User: A proline sits in one of the helices of this site, with a leucine beside it and serines nearby. The target is an HTH arsR-type domain-containing protein from Micrococcales, and the binder is a three-helix minibinder.

Target sequence: MSHTADLEAAAHLFRALSSSSRLGLLRLLREGAATVTQLAERSGLSQPLVSQHLRTLREAGLVNFTRTGRETHYSLADPHVAQLLDTVLAHVVEDRRCPA

Starting binder: MSSEEFERLKRSIDESFRQLEEERRRGTLTEEEVELFLRFVIGEIRETGAESGRSESSTSRAIIRVVRRALALKAALAAAQ

Predicted complex (target, then binder):
């Protein structure tokens, strides 16, 4: 029973990761905490779309935010998220360069 | 005042739909994502409209516009099946 619940939670997390736009935002947050405005500028995505993606990522437990004055700064939720992102991206690069 | 802010929001929503259409063309957009975006921007329109002192008719027109665009996008997604 607990294994089934864990797998469903993992599946939900991977669905949140199944977007190149959301992966791009996570990669930018890997470099440091950022606001919606900064993420929009760096990603080329509109601010409303960035905001919606961040909500999806937050609901999946992948990002957190803090409010400093009037601004909200987003960051990766924990080091496991950074490690997961690094592992997946490294795998993709190795696979595409898998000449023999 | 905040009238410019409401107009800026409307322009950014237009850009958002152009970006969603690009995702649709690439085959990476789902109807669920369109629905989530629609609910988010309706909330933004209502909040920004209230902060800007916009009439309810002005806010309603903006919401109707985004609903129509989201429905068109969902129809295009369904037609591709």

How do they meet?

Advisor: The binder's first two helices lie against that proline, the target's P48, and its neighbor L49, with polar contacts around them. All structures and binding effects here come from computation, not experiment. Each variant carries replacements in the binder and is compared with the parent sequence, the best design up to that point.

User: What does L20M+E33P do? In helix 1, L20 rests on the target's L49, and in helix 2, E33 forms a salt bridge with the target's R22.

Advisor: This variant is far less likely to bind, by the model, which finds no reliable placement for it. Proline cannot form the salt bridge and may distort the helix, though methionine could also contribute.

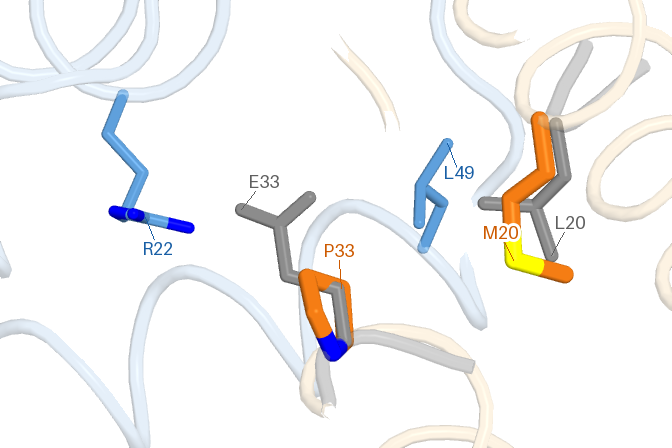
L20M+E33P on the parent pose near target R22 and L49, with old side chains gray, new ones orange and target residues blue. Here and below, any dashes link polar atoms that lie close in one sampled model; the text counts only contacts that most of the models share.

User: And L36D+F37I, both in helix 2? L36 grazes the target's Q52 and T56, while F37 lies against its P48 and L49.

Advisor: By the model, binding is much less likely, and the pose is uncertain. Aspartate puts a charge where a hydrocarbon sat, and isoleucine may not cover the nonpolar patch as a ring does.

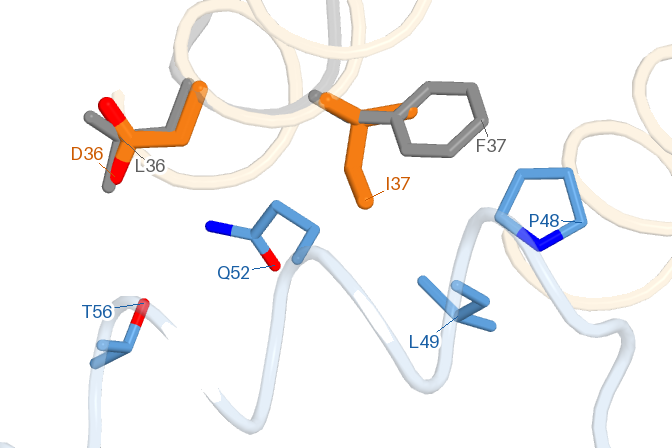
L36D+F37I on the parent pose, with target P48, L49, Q52 and T56.

User: What about S12H+Q19S in helix 1? S12 touches the target's P48. Q19 hydrogen-bonds to the backbone of the target's G44 and S46 and rests on its L45 and L49.

Advisor: The predicted chance of binding falls sharply, with no clear arrangement. Serine is probably too short to reach that backbone, and histidine may crowd the proline.

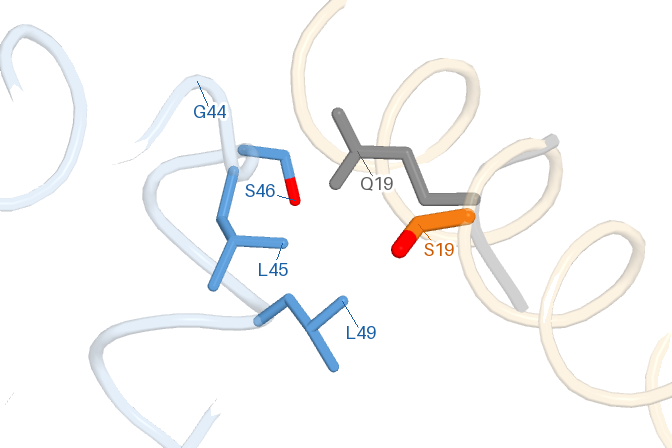
Q19S on the parent pose, with target G44, L45, S46 and L49.

User: How does M1P+F40L fare? M1 makes no lasting contact, and F40, in helix 2, sits against the target's P48, S51 and Q52.

Advisor: It is more likely to bind, by the model, and becomes the parent sequence. L40 rests on the target's Q52, while P1 stays clear. The smaller side chain may let the helix settle better, but the contacts alone don't explain the gain.

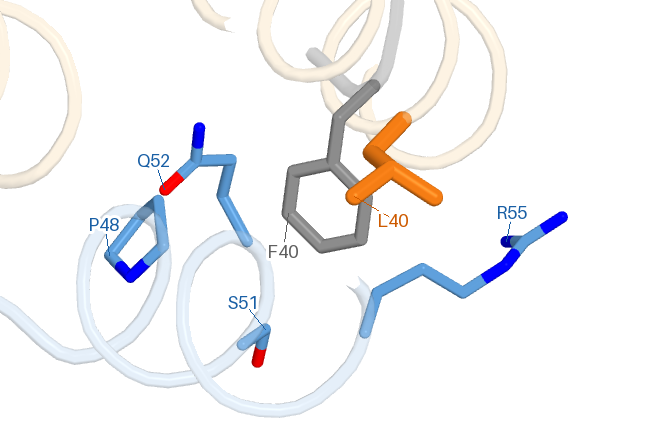
F40L with target P48, S51, Q52 and R55.

User: What happens with Q19R+E44L? Q19 bonds to the target's G44 and S46 backbone, and the binder's E44 brushes the target's P48.

Advisor: The model makes binding far less likely and cannot place the variant with confidence. Arginine is longer than glutamine and lacks its hydrogen-bond acceptor, so it may fit that loop poorly. The leucine's share is unknown.

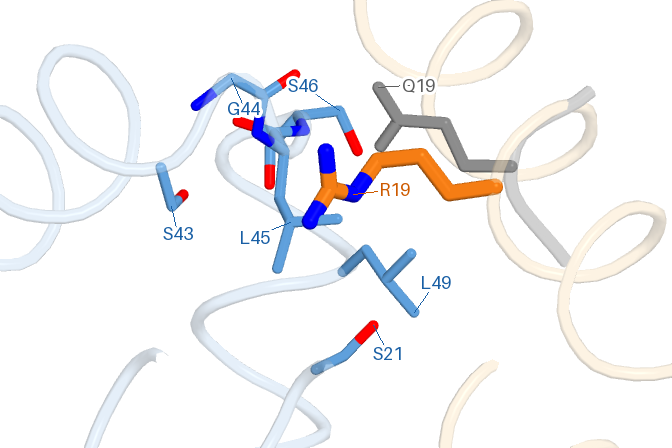
Q19R on the parent pose, with target G44, L45, S46 and L49.

User: Consider E23W+E44R. E23, in helix 1, hydrogen-bonds to the target's S21 and H53, and E44 has that light touch on its P48.

Advisor: Binding is much less likely, by the model, and no dependable pose emerges. Tryptophan cannot accept hydrogen bonds as a carboxylate does, and arginine adds positive charge toward a site that already has arginines.

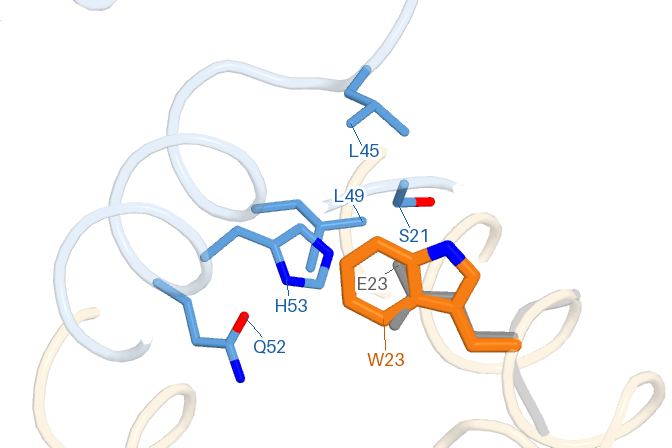
E23W on the parent pose, with target S21, L49 and H53.

User: And E23D+L36T? E23 bonds to the target's S21 and H53, and in this parent sequence L36 lies against the target's Q52 and R55.

Advisor: This one is far less likely to bind, by the model, with its position unresolved. Aspartate keeps the charge but may fall short of its partners, while threonine offers less nonpolar surface and suits helices less well.

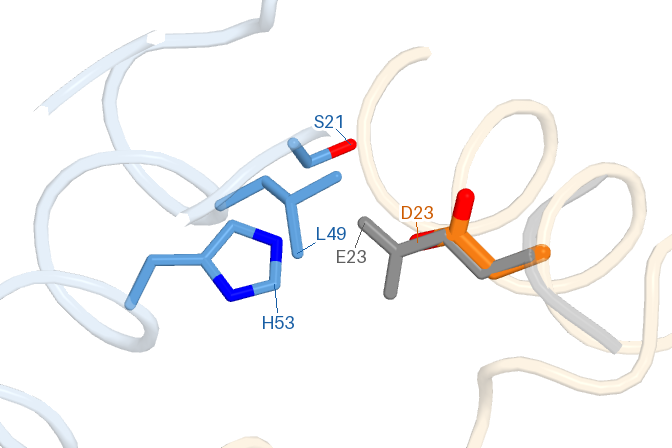
E23D on the parent pose, with target S21, L49 and H53.

User: What of S12G+E15K+S16A, all in helix 1? S12 meets the target's P48, E15 leans on its S46, and S16 hydrogen-bonds to that same serine.

Advisor: The modelled likelihood of binding drops steeply, and the pose is in doubt. Glycine may loosen the helix and lysine reverses a charge, but the three effects cannot be separated.

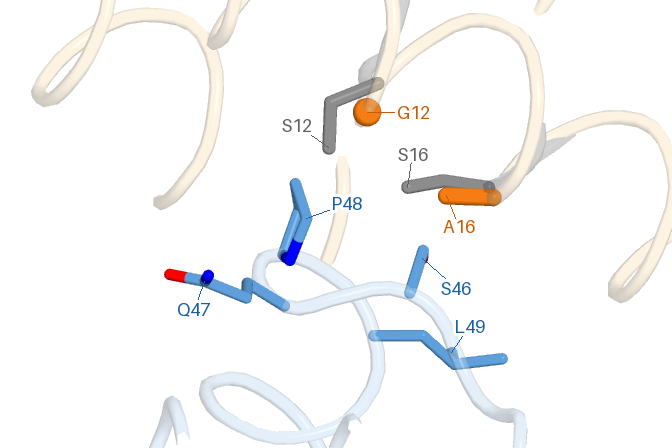
S12G and S16A with target S46, P48 and L49.

User: Take L20F+E33N+L36Y. L20 touches the target's L49, and L36 its Q52 and R55. E33 pairs with the target's R22 and makes a backbone hydrogen bond with its Q52.

Advisor: By the model, it is much less likely to bind and has no settled placement. Asparagine gives up the charge pairing, and two aromatic rings may be too bulky for spaces that suit leucine.

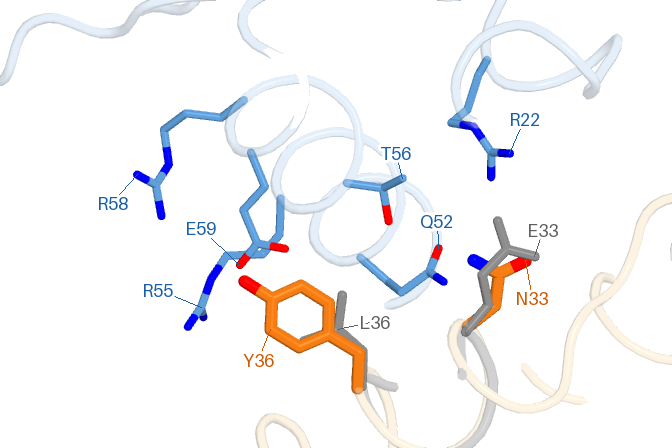
E33N and L36Y on the parent pose, with target R22, Q52 and R55.

User: How about L20F+F37T? L20 rests on the target's L49, and F37 now covers its P48 and Q52.

Advisor: Predicted binding becomes far less likely, without a trustworthy pose. The ring added at position 20 evidently doesn't make up for the one removed at 37, where small, polar threonine probably leaves the proline poorly covered.

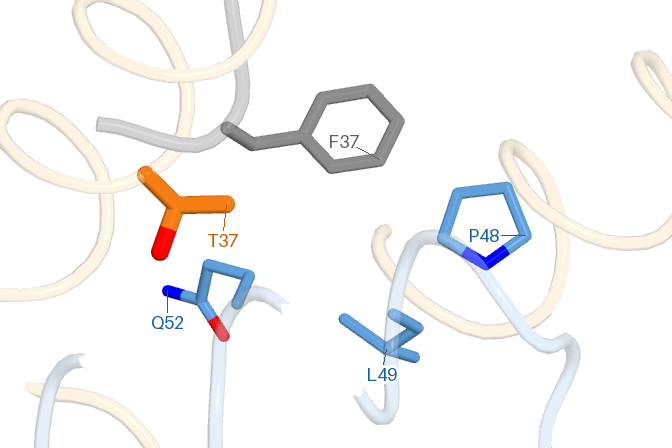
F37T on the parent pose, with target P48, L49 and Q52.

User: What does S2T+S16A+T28E do? S2 has no steady contact, S16 hydrogen-bonds to the target's S46, and T28, in the loop after helix 1, touches the target's S19.

Advisor: The variant is far more likely to bind, by the model, and takes over as the parent sequence. E28 lies against the target's S19 and S20 and hydrogen-bonds to S20, including its backbone. A16 just grazes the target's S46, P48 and L49, and T2 stays away. Glutamate's reach plausibly adds an anchor, and alanine may steady the helix, though neither is tested alone. The S16 hydrogen bond appears dispensable.

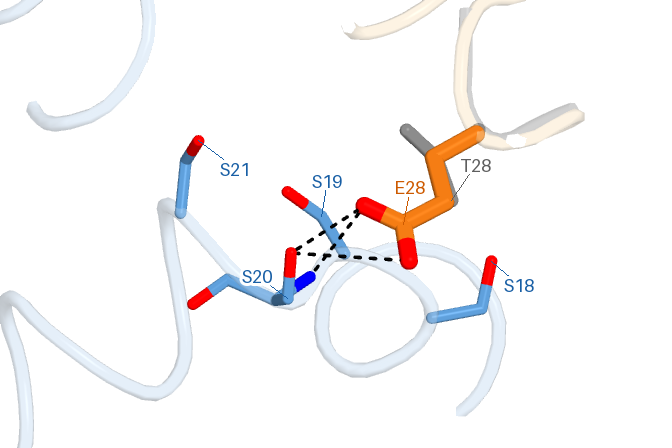
T28E with target S18, S19, S20 and S21.

User: And E15Q+E33W? E15 leans on the target's S46, and E33 forms the salt bridge with its R22.

Advisor: The model rates binding much less likely and leaves the pose undetermined. Both replacements remove a negative charge, and losing the partner for the target's R22 is a plausible cause.

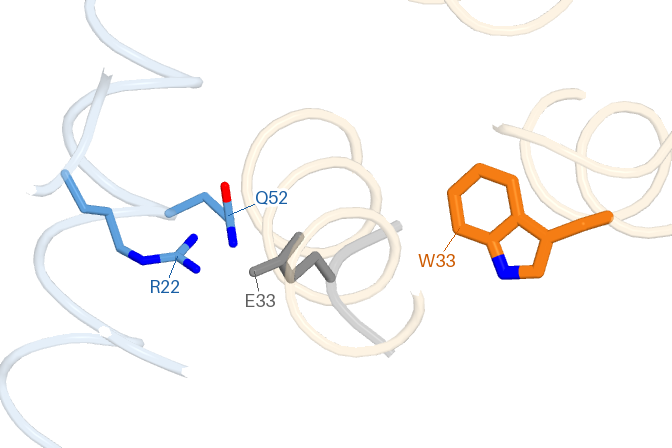
E33W on the parent pose, with target R22 and Q52.

User: What about L9Y+I64E? Neither L9 in helix 1 nor I64 in helix 3 keeps contact with the target.

Advisor: By the model, this variant is more likely to bind, so it is the new parent sequence. Y9 reaches the target's P48, while E64 makes no lasting contact. Aromatic rings pack well against proline, which may explain the gain, although an indirect effect of E64 remains possible.

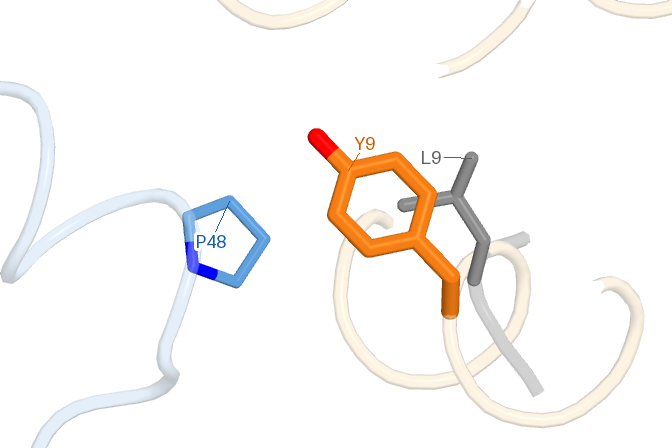
L9Y with target P48.

User: How does I13V+L36Y compare? I13, in helix 1, brushes the target's P48, and L36 sits against its Q52 and R55.

Advisor: It is less likely to bind, by the model. V13 still brushes the proline, but Y36 only skims the target's Q52, R55 and E59. Elsewhere, E33 gains a backbone hydrogen bond with the target's Q52, and Q19 loses a hydrogen bond to its S46. Tyrosine seems to nestle less well than leucine and may shift the interface.

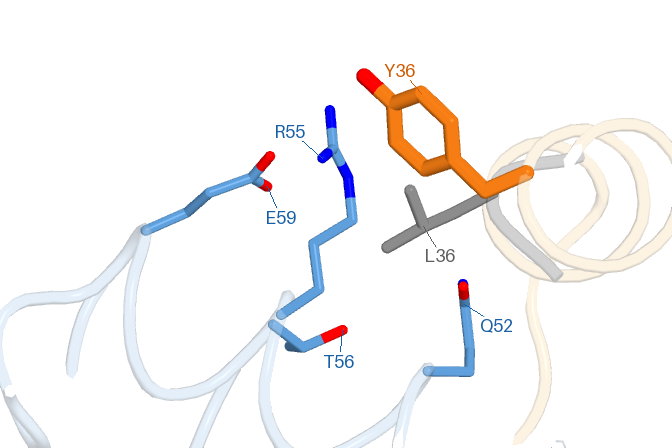
L36Y with target Q52, R55, T56 and E59.

User: What happens with E15Y+Q19N? E15 touches the target's S46, and Q19 bonds to its G44 and S46 while resting on its L45 and L49.

Advisor: The computed chance of binding is far lower, with no reliable arrangement. Asparagine keeps the amide but is one carbon shorter, perhaps too short for those bonds. Tyrosine's bulk could also matter.

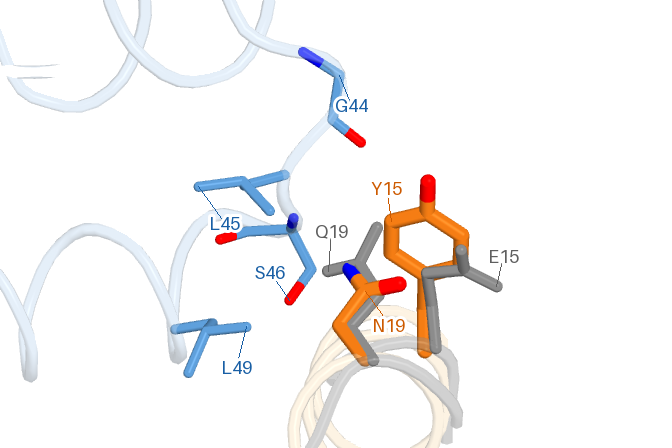
E15Y+Q19N on the parent pose, with target G44, L45, S46 and L49.

User: And Q19A+E28N? Q19 holds the target's G44 to S46 loop, and E28 touches the target's S19 and bonds to its S20.

Advisor: Binding is much less likely, by the model, and the placement is unclear. Alanine has no amide, and asparagine lacks glutamate's length and charge, so both polar anchors probably suffer.

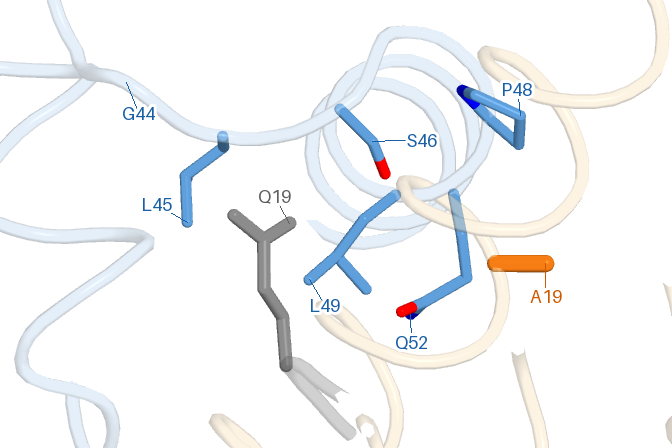
Q19A on the parent pose, with target G44, L45, S46 and L49.

User: What of Q19R+E33S? Q19 bonds to that same target loop, and E33 pairs with the target's R22.

Advisor: The variant is far less likely to bind, by the model, which settles on no pose. Arginine may again misfit the loop, and serine cannot form a salt bridge.

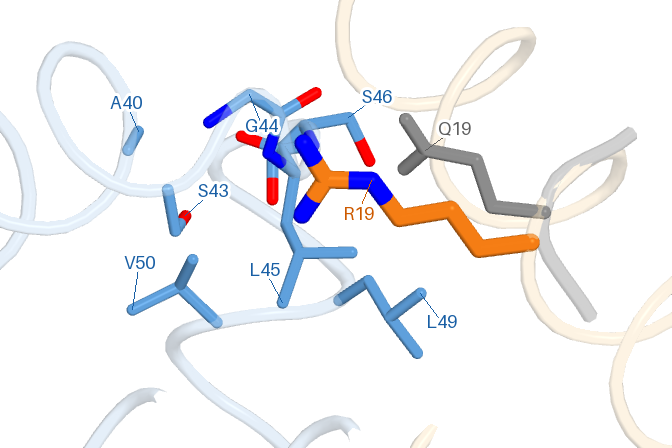
Q19R on the parent pose, with target G44, L45, S46 and L49.

User: Which design comes out best, and what does this target want?

Advisor: The best carries M1P+S2T+L9Y+S16A+T28E+F40L+I64E. By the model, it is far more likely to bind than the starting design, and its interface is confidently predicted.

Final binder: PTSEEFERYKRSIDEAFRQLEEERRRGELTEEEVELFLRLVIGEIRETGAESGRSESSTSRAIERVVRRALALKAALAAAQ

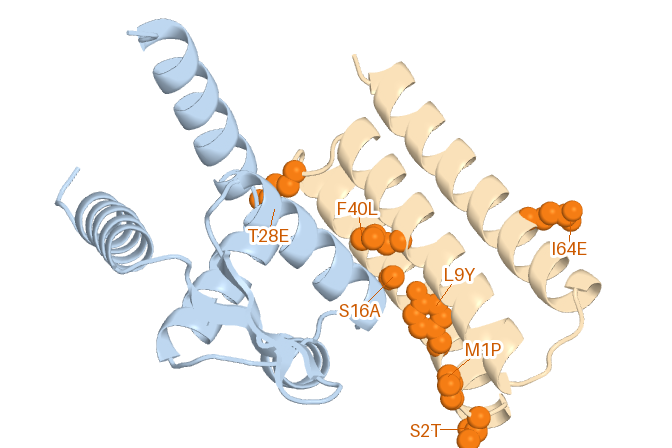
The final complex, with the target pale blue, the binder pale orange and side chains that differ from the start as orange spheres.

The predictions favor a nonpolar center. The binder's aromatic Y9 and F37 and small S12 surround the target's P48, L20 covers its L49, and L36 and L40 rest on its Q52 and R55.

Around that center, they favor polar side chains with the right reach. The binder's Q19 bonds to the backbone of the target's G44 and S46, and E15 leans on that serine. Binder E23 meets the target's S21 and H53, R26 and E28 meet its S20, and E33 pairs with its R22.

The predictions disfavor shortening or enlarging binder Q19 or E23, removing the charge at 33 or the ring at 37, and putting aromatic or polar side chains in place of the leucines at 20 and 36. Since every variant combines replacements, these preferences are inferences, best supported at positions 19, 33 and 36, where several different replacements all accompany a predicted loss.